# Exploring a minibinder against a DUF1844 domain-containing protein

Target, a DUF1844 domain-containing protein from Verrucomicrobiota: MKPQPINEQELSDATRREIYSKLFLDFVMQHAQTALALLGKMPGVKASTESEPIEMDPASAKALIDQLEMIREKTRGNLSAEERELLDRSIHALHKDFLNVMETQSSSTAPNAPDHA

Starting binder: MDESIELIEFLIYAAMSMYKSDKKSKKNTKKLIKKAKELGSEEALEELEALKEKLDESMKKFKKMGKFLISALEALLGGEEDYEEYYAVFED

The predicted pose of the binder on its target:
């Protein structure tokens, strides 16, 4: 078996596909970390790329989660296992965090004996 | 709480993995650039240099994201753990 000569187009295509996958993963990760911050789950203002802390805004966090769900649907059947795992894990955790925050805000005065469920 | 910490940890791992992958791809691309210069292939050189630039951009993104996430995890855990080894992934 002899080594194959380098195919510049084939190499470029494979690397481009890899770069696009990392852009997708970056998109998901950016949404996830921003949503976490908007849900108050990422303390430490000095770790942010912004100099100011992100105030809690569950409505904006919900919008980011909805965007991740929309992208999951639009990319159905077209994701690698790694892409799908990151996306699914992010949506799952963010939903739980969102529900936790909404439940806490609904009970801001104190839990009543009959809950507000 | 536990779910948030687990997600942050998973995101850190993902950033580290992507950064390492980009670094490896950049190393290979640099070898190909050297070969393209030796062969005088200006078309290949131009394409490879553009690819190297995109890999540099990708590395910068994952480095920034990874460092930010590690810092957030440190804050959540009260700084009781030493994450120097995690930060070191992004220093090479």
């Amino acid at each position: 078996m002899k080594p194959q000569p380098i195919n510049e187009q084939e190499l470029s295509d494979a690397t481009r596909r890899e770069i696009y996958s990392k852009l997708f993963l970056d998109f998901v990760m950016q949404h996830a970390q921003t949503a976490l911050a908007l849900l108050g789950k990422m303390p430490g203002v000095k770790a942010s790329t912004e100099s100011e802390p992100i105030e809690m805004d569950p409505a904006s966090a919900k919008a980011l989660i909805d965007q991740l769900e929309m992208i999951r649907e639009k990319t159905r059947g077209n994701l690698s296992a790694e892409e799908r795992e990151l996306l699914d894990r992010s949506i799952h955790a963010l939903h739980k965090d969102f529900l936790n925050v909404m439940e806490t805000q609904s009970s801001s005065t104190a839990p009543n004996a009959p809950d507000h469920a | 709480m536990d779910e948030s910490i687990e997600l942050i940890e998973f995101l850190i791992y993902a950033a580290m993995s992507m950064y390492k992958s980009d670094k490896k791809s950049k190393k290979n691309t640099k070898k190909l650039i050297k070969k393209a210069k030796e062969l005088g292939s200006e078309e290949a050189l131009e394409e490879l240099e553009a690819l190297k630039e995109k890999l540099d951009e990708s590395m910068k993104k994952f480095k920034k994201m990874g460092k930010f996430l590690i810092s957030a995890l440190e804050a959540l855990l009260g700084g009781e753990e030493d994450y120097e080894e995690y930060y070191a992934v992004f220093e090479d």

All structures and outcomes here are computed rather than measured, so each verdict on binding is a prediction from a modeled interface.

## 1. Ala75Val

Ala75, on the binder's second helix, rests against target Pro43. Changing it to valine brings a predicted gain and is carried forward. Val75 holds no steady contact in this model, but binder Ile8 now meets target Met42, and binder Leu51 reaches target Ser12 and Arg16. The benefit may be indirect, through a subtle resettling of the helices.

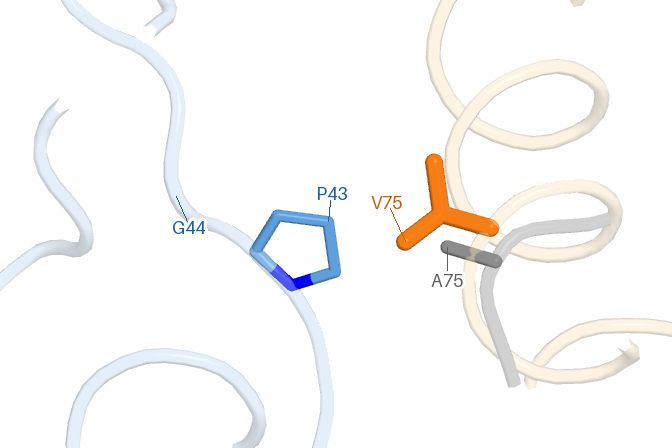
Ala75Val beside target Pro43 and Gly44, with the old side chain gray, the new one orange and target residues blue. Here and below, any dashes link polar atoms that lie close in one sampled model; only those that persist from model to model count as bonds in the text.

## 2. Leu32Arg

Leu32, on the binder's first helix, touches target Glu8 and Leu11. With arginine, predicted binding is level with the best design so far, so leucine stays. Arg32 still meets target Leu11, probably because its long hydrocarbon stem can stand in for leucine.

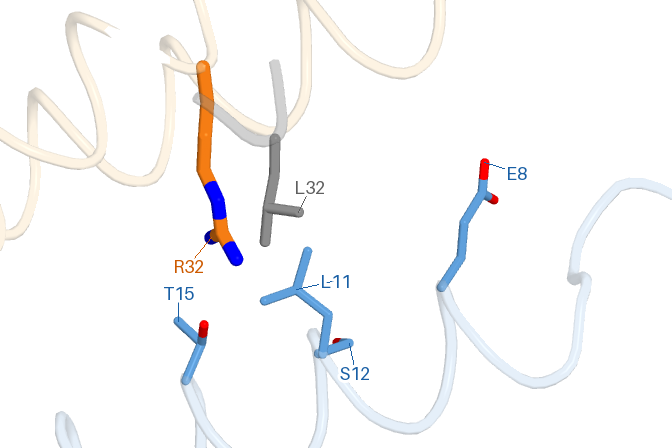
Leu32Arg with target Glu8, Leu11, Ser12 and Thr15.

## 3. Ser58Asp

Ser58, on the binder's second helix, only grazes target Lys22. Aspartate is disfavored by the calculation and dropped. It finds no steady partner, while packing elsewhere is both gained and lost. A charged group may be costly here because nothing repays its reduced access to water.

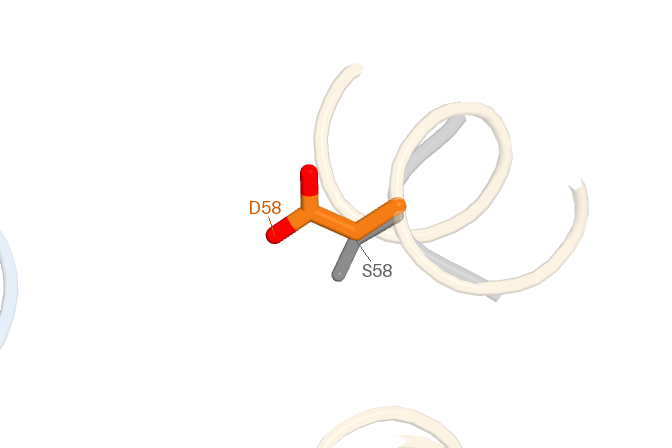
Ser58Asp, with the old binder laid onto the new pose.

## 4. Ser4Arg

Early in the first helix, binder Ser4 lies against target Lys41 and hydrogen-bonds to target Asp97. Arginine produces a large predicted loss and is discarded. The hydrogen bond disappears, and the new positive charge sits close to that of Lys41. Both effects plausibly contribute.

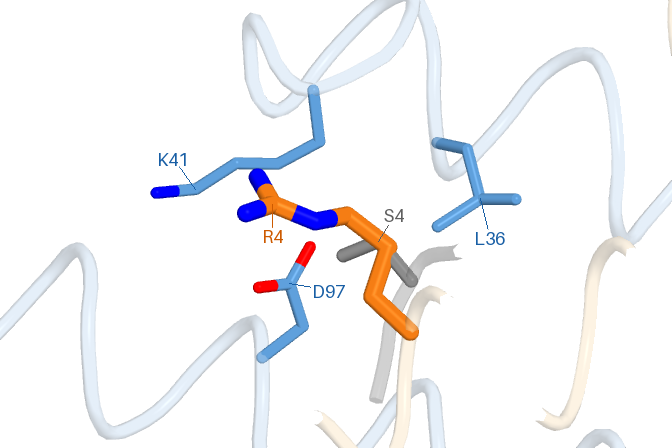
Ser4Arg with target Leu36, Lys41 and Asp97.

## 5. Met18Asn

Midway along the first helix, binder Met18 contacts target Lys22, Leu25 and Glu82. The calculation favors asparagine, which joins Val75 in the best design so far.

Asn18 gives up target Leu25 but hydrogen-bonds to Lys22 and Glu82, with a backbone hydrogen bond to Lys22 as well. Elsewhere, binder Ser21 bonds to target Glu18, binder Glu47 forms a salt bridge with target Arg16, and binder Phe62 trades target Asp26 for Met29. An amide can both donate and accept hydrogen bonds, so it probably suits this charged patch better than methionine does.

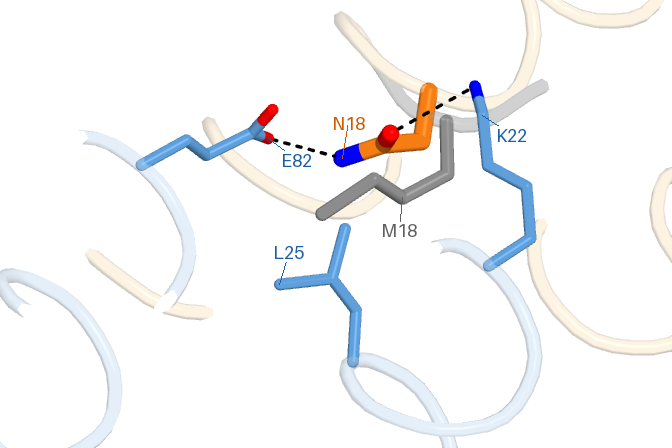
Met18Asn with target Lys22, Leu25 and Glu82.

## 6. Ser4Arg

With Asn18 in place, binder Ser4 still touches target Lys41 and bonds to target Asp97. Arginine is again strongly disfavored, and serine remains. Arg4 leans on Lys41 without the bond to Asp97. That missing bond is common to both attempts, making it a more consistent explanation than charge repulsion.

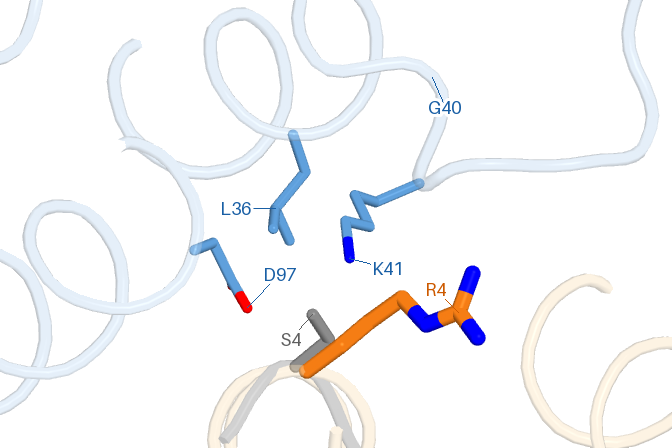
Ser4Arg with target Leu36, Gly40, Lys41 and Asp97.

## 7. Lys35Leu

Binder Lys35, late in the first helix, has no lasting contact with the target. Leucine leaves the prediction essentially unchanged and is not adopted. It finds no partner either, so its hydrophobic surface presumably has nothing to cover.

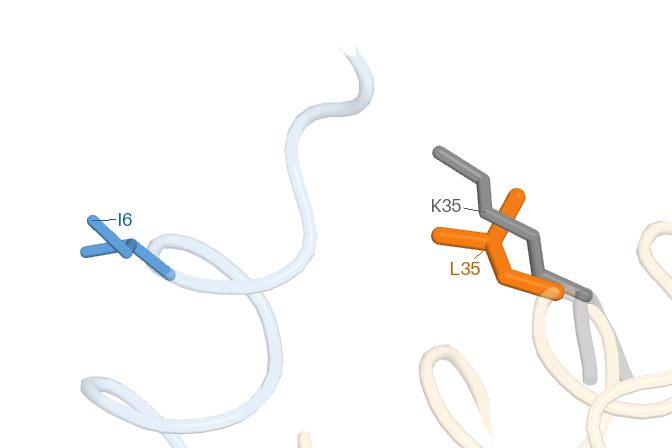
Lys35Leu near target Ile6.

## 8. Phe68Gln

On the second helix, binder Phe68 lies against target Gln33 and Met42. Glutamine is neither favored nor disfavored, so phenylalanine stays. Gln68 merely brushes those residues, and binder Ile8 loses target Met42, suggesting that close packing here contributes little.

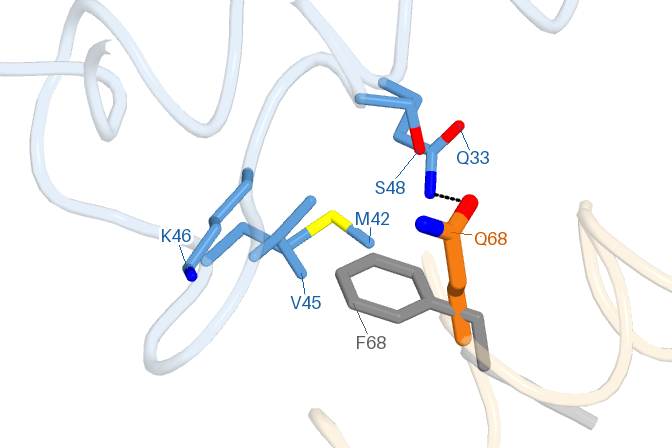
Phe68Gln with target Gln33, Met42 and Val45.

## 9. Ser58Asp

Binder Ser58 still lightly touches target Lys22 in the design containing Asn18. Aspartate again gives a predicted loss and is left out. Despite its opposite charge, Asp58 only skims Lys22, and binder Asn18 loses its backbone hydrogen bond to that lysine. Both attempts fit the idea of a charge with no good partner.

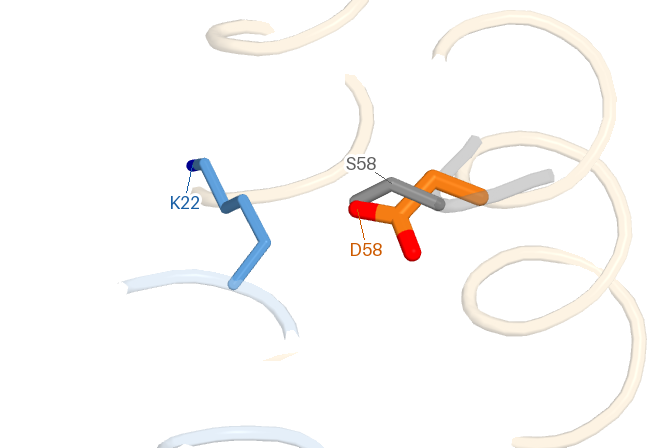
Ser58Asp beside target Lys22.

## 10. Glu6Tyr

Binder Glu6, on the first helix, makes glancing contact with target Arg89. Tyrosine makes no appreciable difference to the prediction and is set aside. Its ring holds no steady contact, so this position appears peripheral.

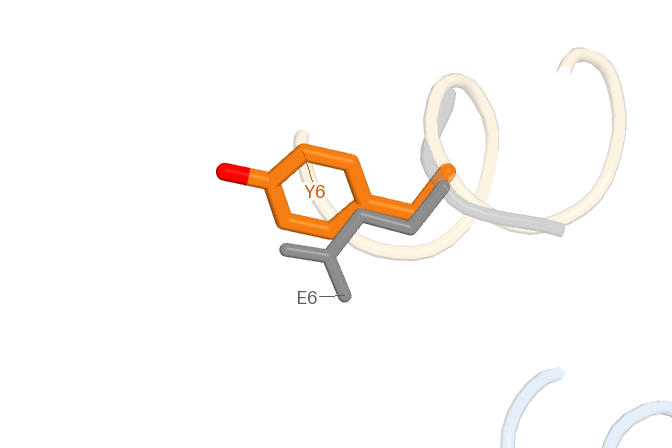
Glu6Tyr, with no target residue near enough to draw.

## 11. Ser41Glu

Ser41 sits in a binder loop without a regular target partner. The calculation is indifferent to glutamate, and serine is retained. Glu41 also stays unengaged, while binder Glu47 comes near the like charge of target Glu8 at no evident cost.

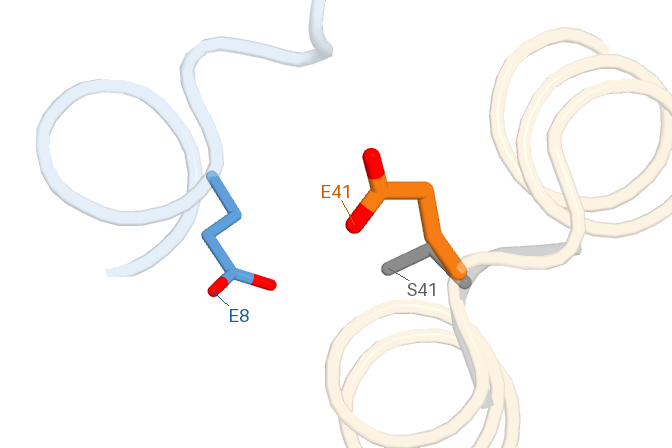
Ser41Glu near target Glu8.

## 12. Ser41Tyr

The same unengaged binder Ser41 now becomes tyrosine. Predicted binding holds steady, and the change is not kept. Tyr41 just reaches target Pro5, and binder Leu51 picks up target Ile19. This loop position seems too far out for either charge or bulk to help.

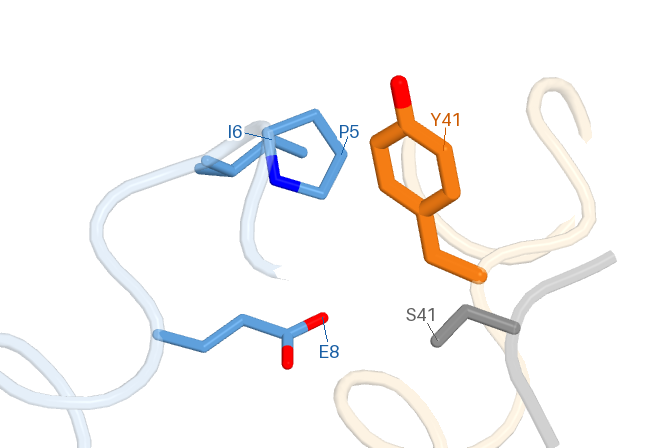
Ser41Tyr with target Pro5, Ile6 and Glu8.

## 13. Lys61Trp

Binder Lys61, on the second helix, brushes target Leu23 and Asp26. A large predicted loss follows the change to tryptophan, so lysine stays. Trp61 presses against target Asp26, Met29 and Gln30, while binder Asn18 loses its backbone hydrogen bond to target Lys22. More contact need not help: the ring may shield acidic Asp26 from water while removing a nearby positive charge.

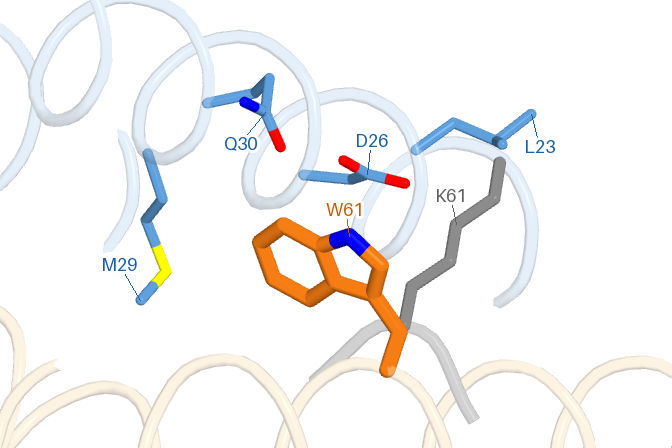
Lys61Trp with target Leu23, Asp26, Met29 and Gln30.

## 14. Glu47Asp

Binder Glu47, early in the second helix, forms a salt bridge with target Arg16. Shortening it to aspartate yields neither a predicted gain nor a loss, and glutamate remains. Asp47 has no steady contact, which suggests that the bridge is worth little, as is common where water competes for the charges.

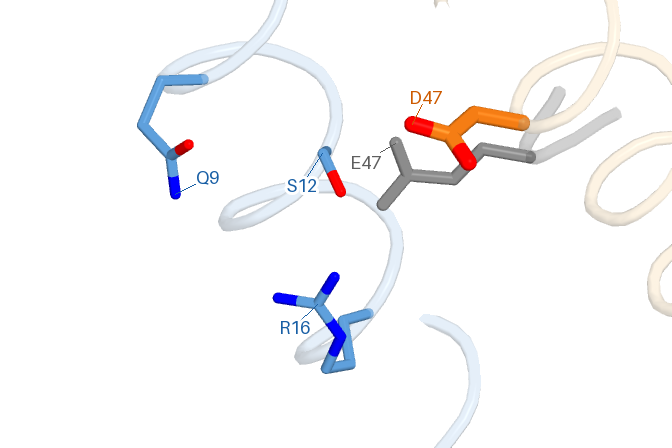
Glu47Asp with target Gln9, Ser12 and Arg16.

## 15. Lys35Gln

Binder Lys35, still without a firm partner, becomes glutamine. The prediction is about the same, and the best design so far stands. Gln35 grazes target Ile6, and several contacts elsewhere come and go. As with leucine, the side chain at this position appears to matter little.

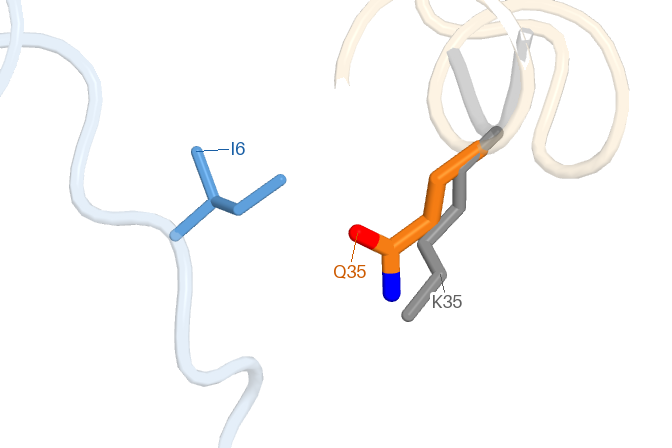
Lys35Gln near target Ile6, with the old binder laid onto the new pose.

## 16. Glu47Arg

This change reverses the charge of binder Glu47, the salt-bridge partner of target Arg16. It comes out neutral in the calculation and is not carried forward. Arg47 loses the bridge and only lightly touches target Glu8, further evidence that the pairing is dispensable.

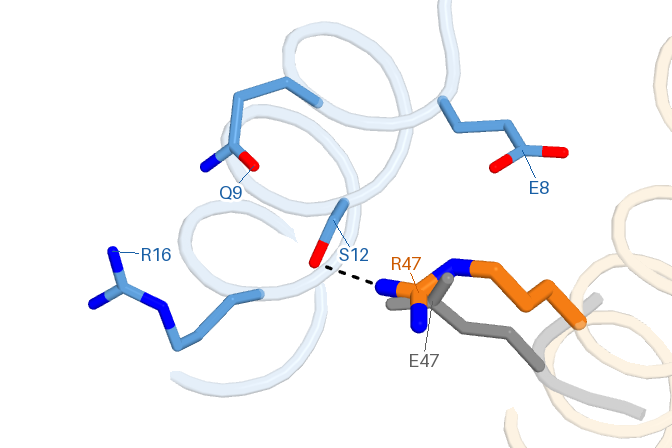
Glu47Arg with target Glu8, Gln9, Ser12 and Arg16.

## 17. Phe68Ile

Binder Phe68, resting on target Gln33 and Met42, is replaced by isoleucine. No clear predicted gain or loss results, so the ring stays. Ile68 makes only faint contact with those residues and target Val45. With polar and aliphatic replacements both tolerated, an aromatic side chain seems optional.

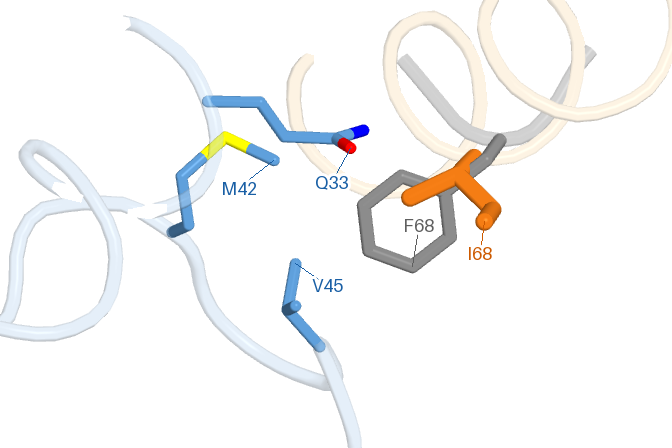
Phe68Ile with target Gln33, Met42 and Val45.

## 18. Phe62Trp

Binder Phe62, on the second helix, sits against target Lys22 and Met29. Tryptophan is disfavored by the calculation and dropped. It keeps both contacts and adds target Leu25 and Asp26, but binder Lys54 parts from target Ile19. The larger ring may crowd the site or, like Trp61, cover Asp26 unfavorably.

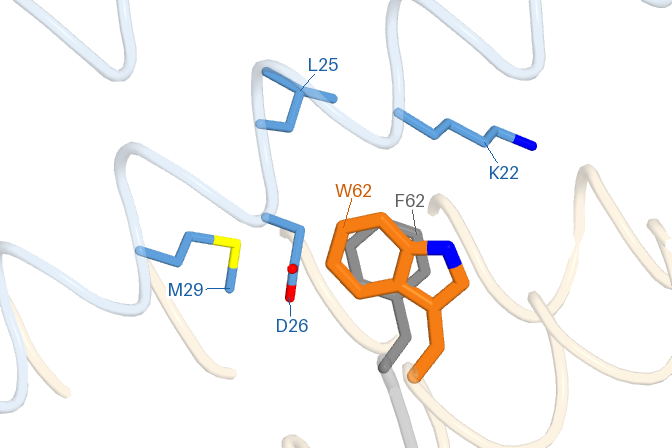
Phe62Trp with target Lys22, Leu25, Asp26 and Met29.

## 19. Leu7Gly

Binder Leu7, on the first helix, nestles among target Leu36, Ser90, Ala93 and Leu94. Glycine brings a predicted loss, and leucine is kept. The binder shifts, forming backbone hydrogen bonds from its Gly7 to target Asp97 and from neighboring residues to target Lys41 and Asn100. These apparently cannot replace the hydrophobic packing, and glycine may also loosen the helix.

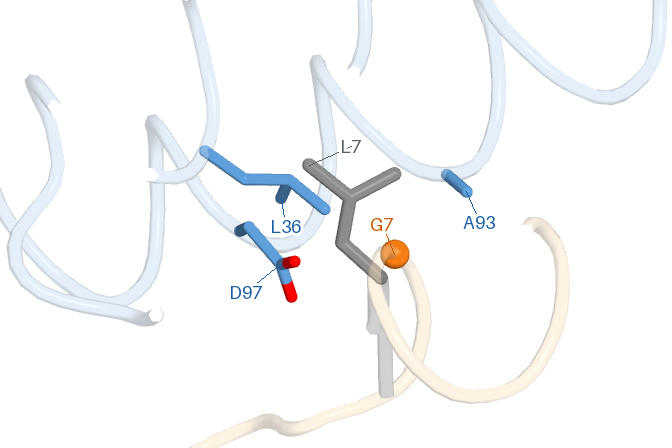
Leu7Gly with target Leu36, Ala93 and Asp97, the old binder laid onto the new pose.

## The final design and what the target wants

The best design overall is Met18Asn/Ala75Val, a large predicted gain over the start.

Final binder: MDESIELIEFLIYAAMSNYKSDKKSKKNTKKLIKKAKELGSEEALEELEALKEKLDESMKKFKKMGKFLISALEVLLGGEEDYEEYYAVFED

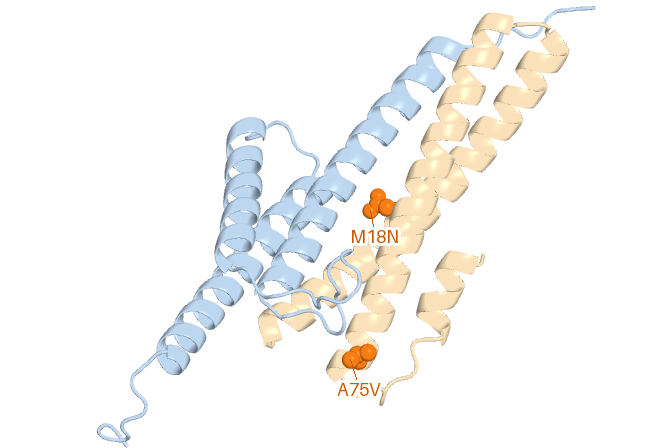
The final complex, with the target pale blue, the binder pale orange and the Met18Asn/Ala75Val side chains as orange spheres.

The predictions favor a first helix that combines hydrophobic packing with compact polar side chains. On the binder, that means leucine at position 7 for the patch around target Leu36 and Leu94, serine at position 4 for target Asp97, and asparagine at position 18 for target Lys22 and Glu82. Binder Phe10, Leu11 and Ala14 add packing, and binder Ser21 and Asp22 also engage target Lys22, though no trial tests these.

On the binder's second helix, the calculation prefers phenylalanine to tryptophan at position 62, against target Lys22 and Met29. It also prefers valine to alanine at position 75. That valine touches target Pro43 in the final model, although its benefit may be indirect. Binder positions 6, 32, 35, 41, 47 and 68 tolerate the replacements tried, without predicted gain.

The changes the predictions discourage are arginine at binder position 4, loss of the side chain at 7, aspartate at 58, and tryptophan at 61 or 62 against target Asp26. They favor matching the target's local chemistry over simply touching more of it.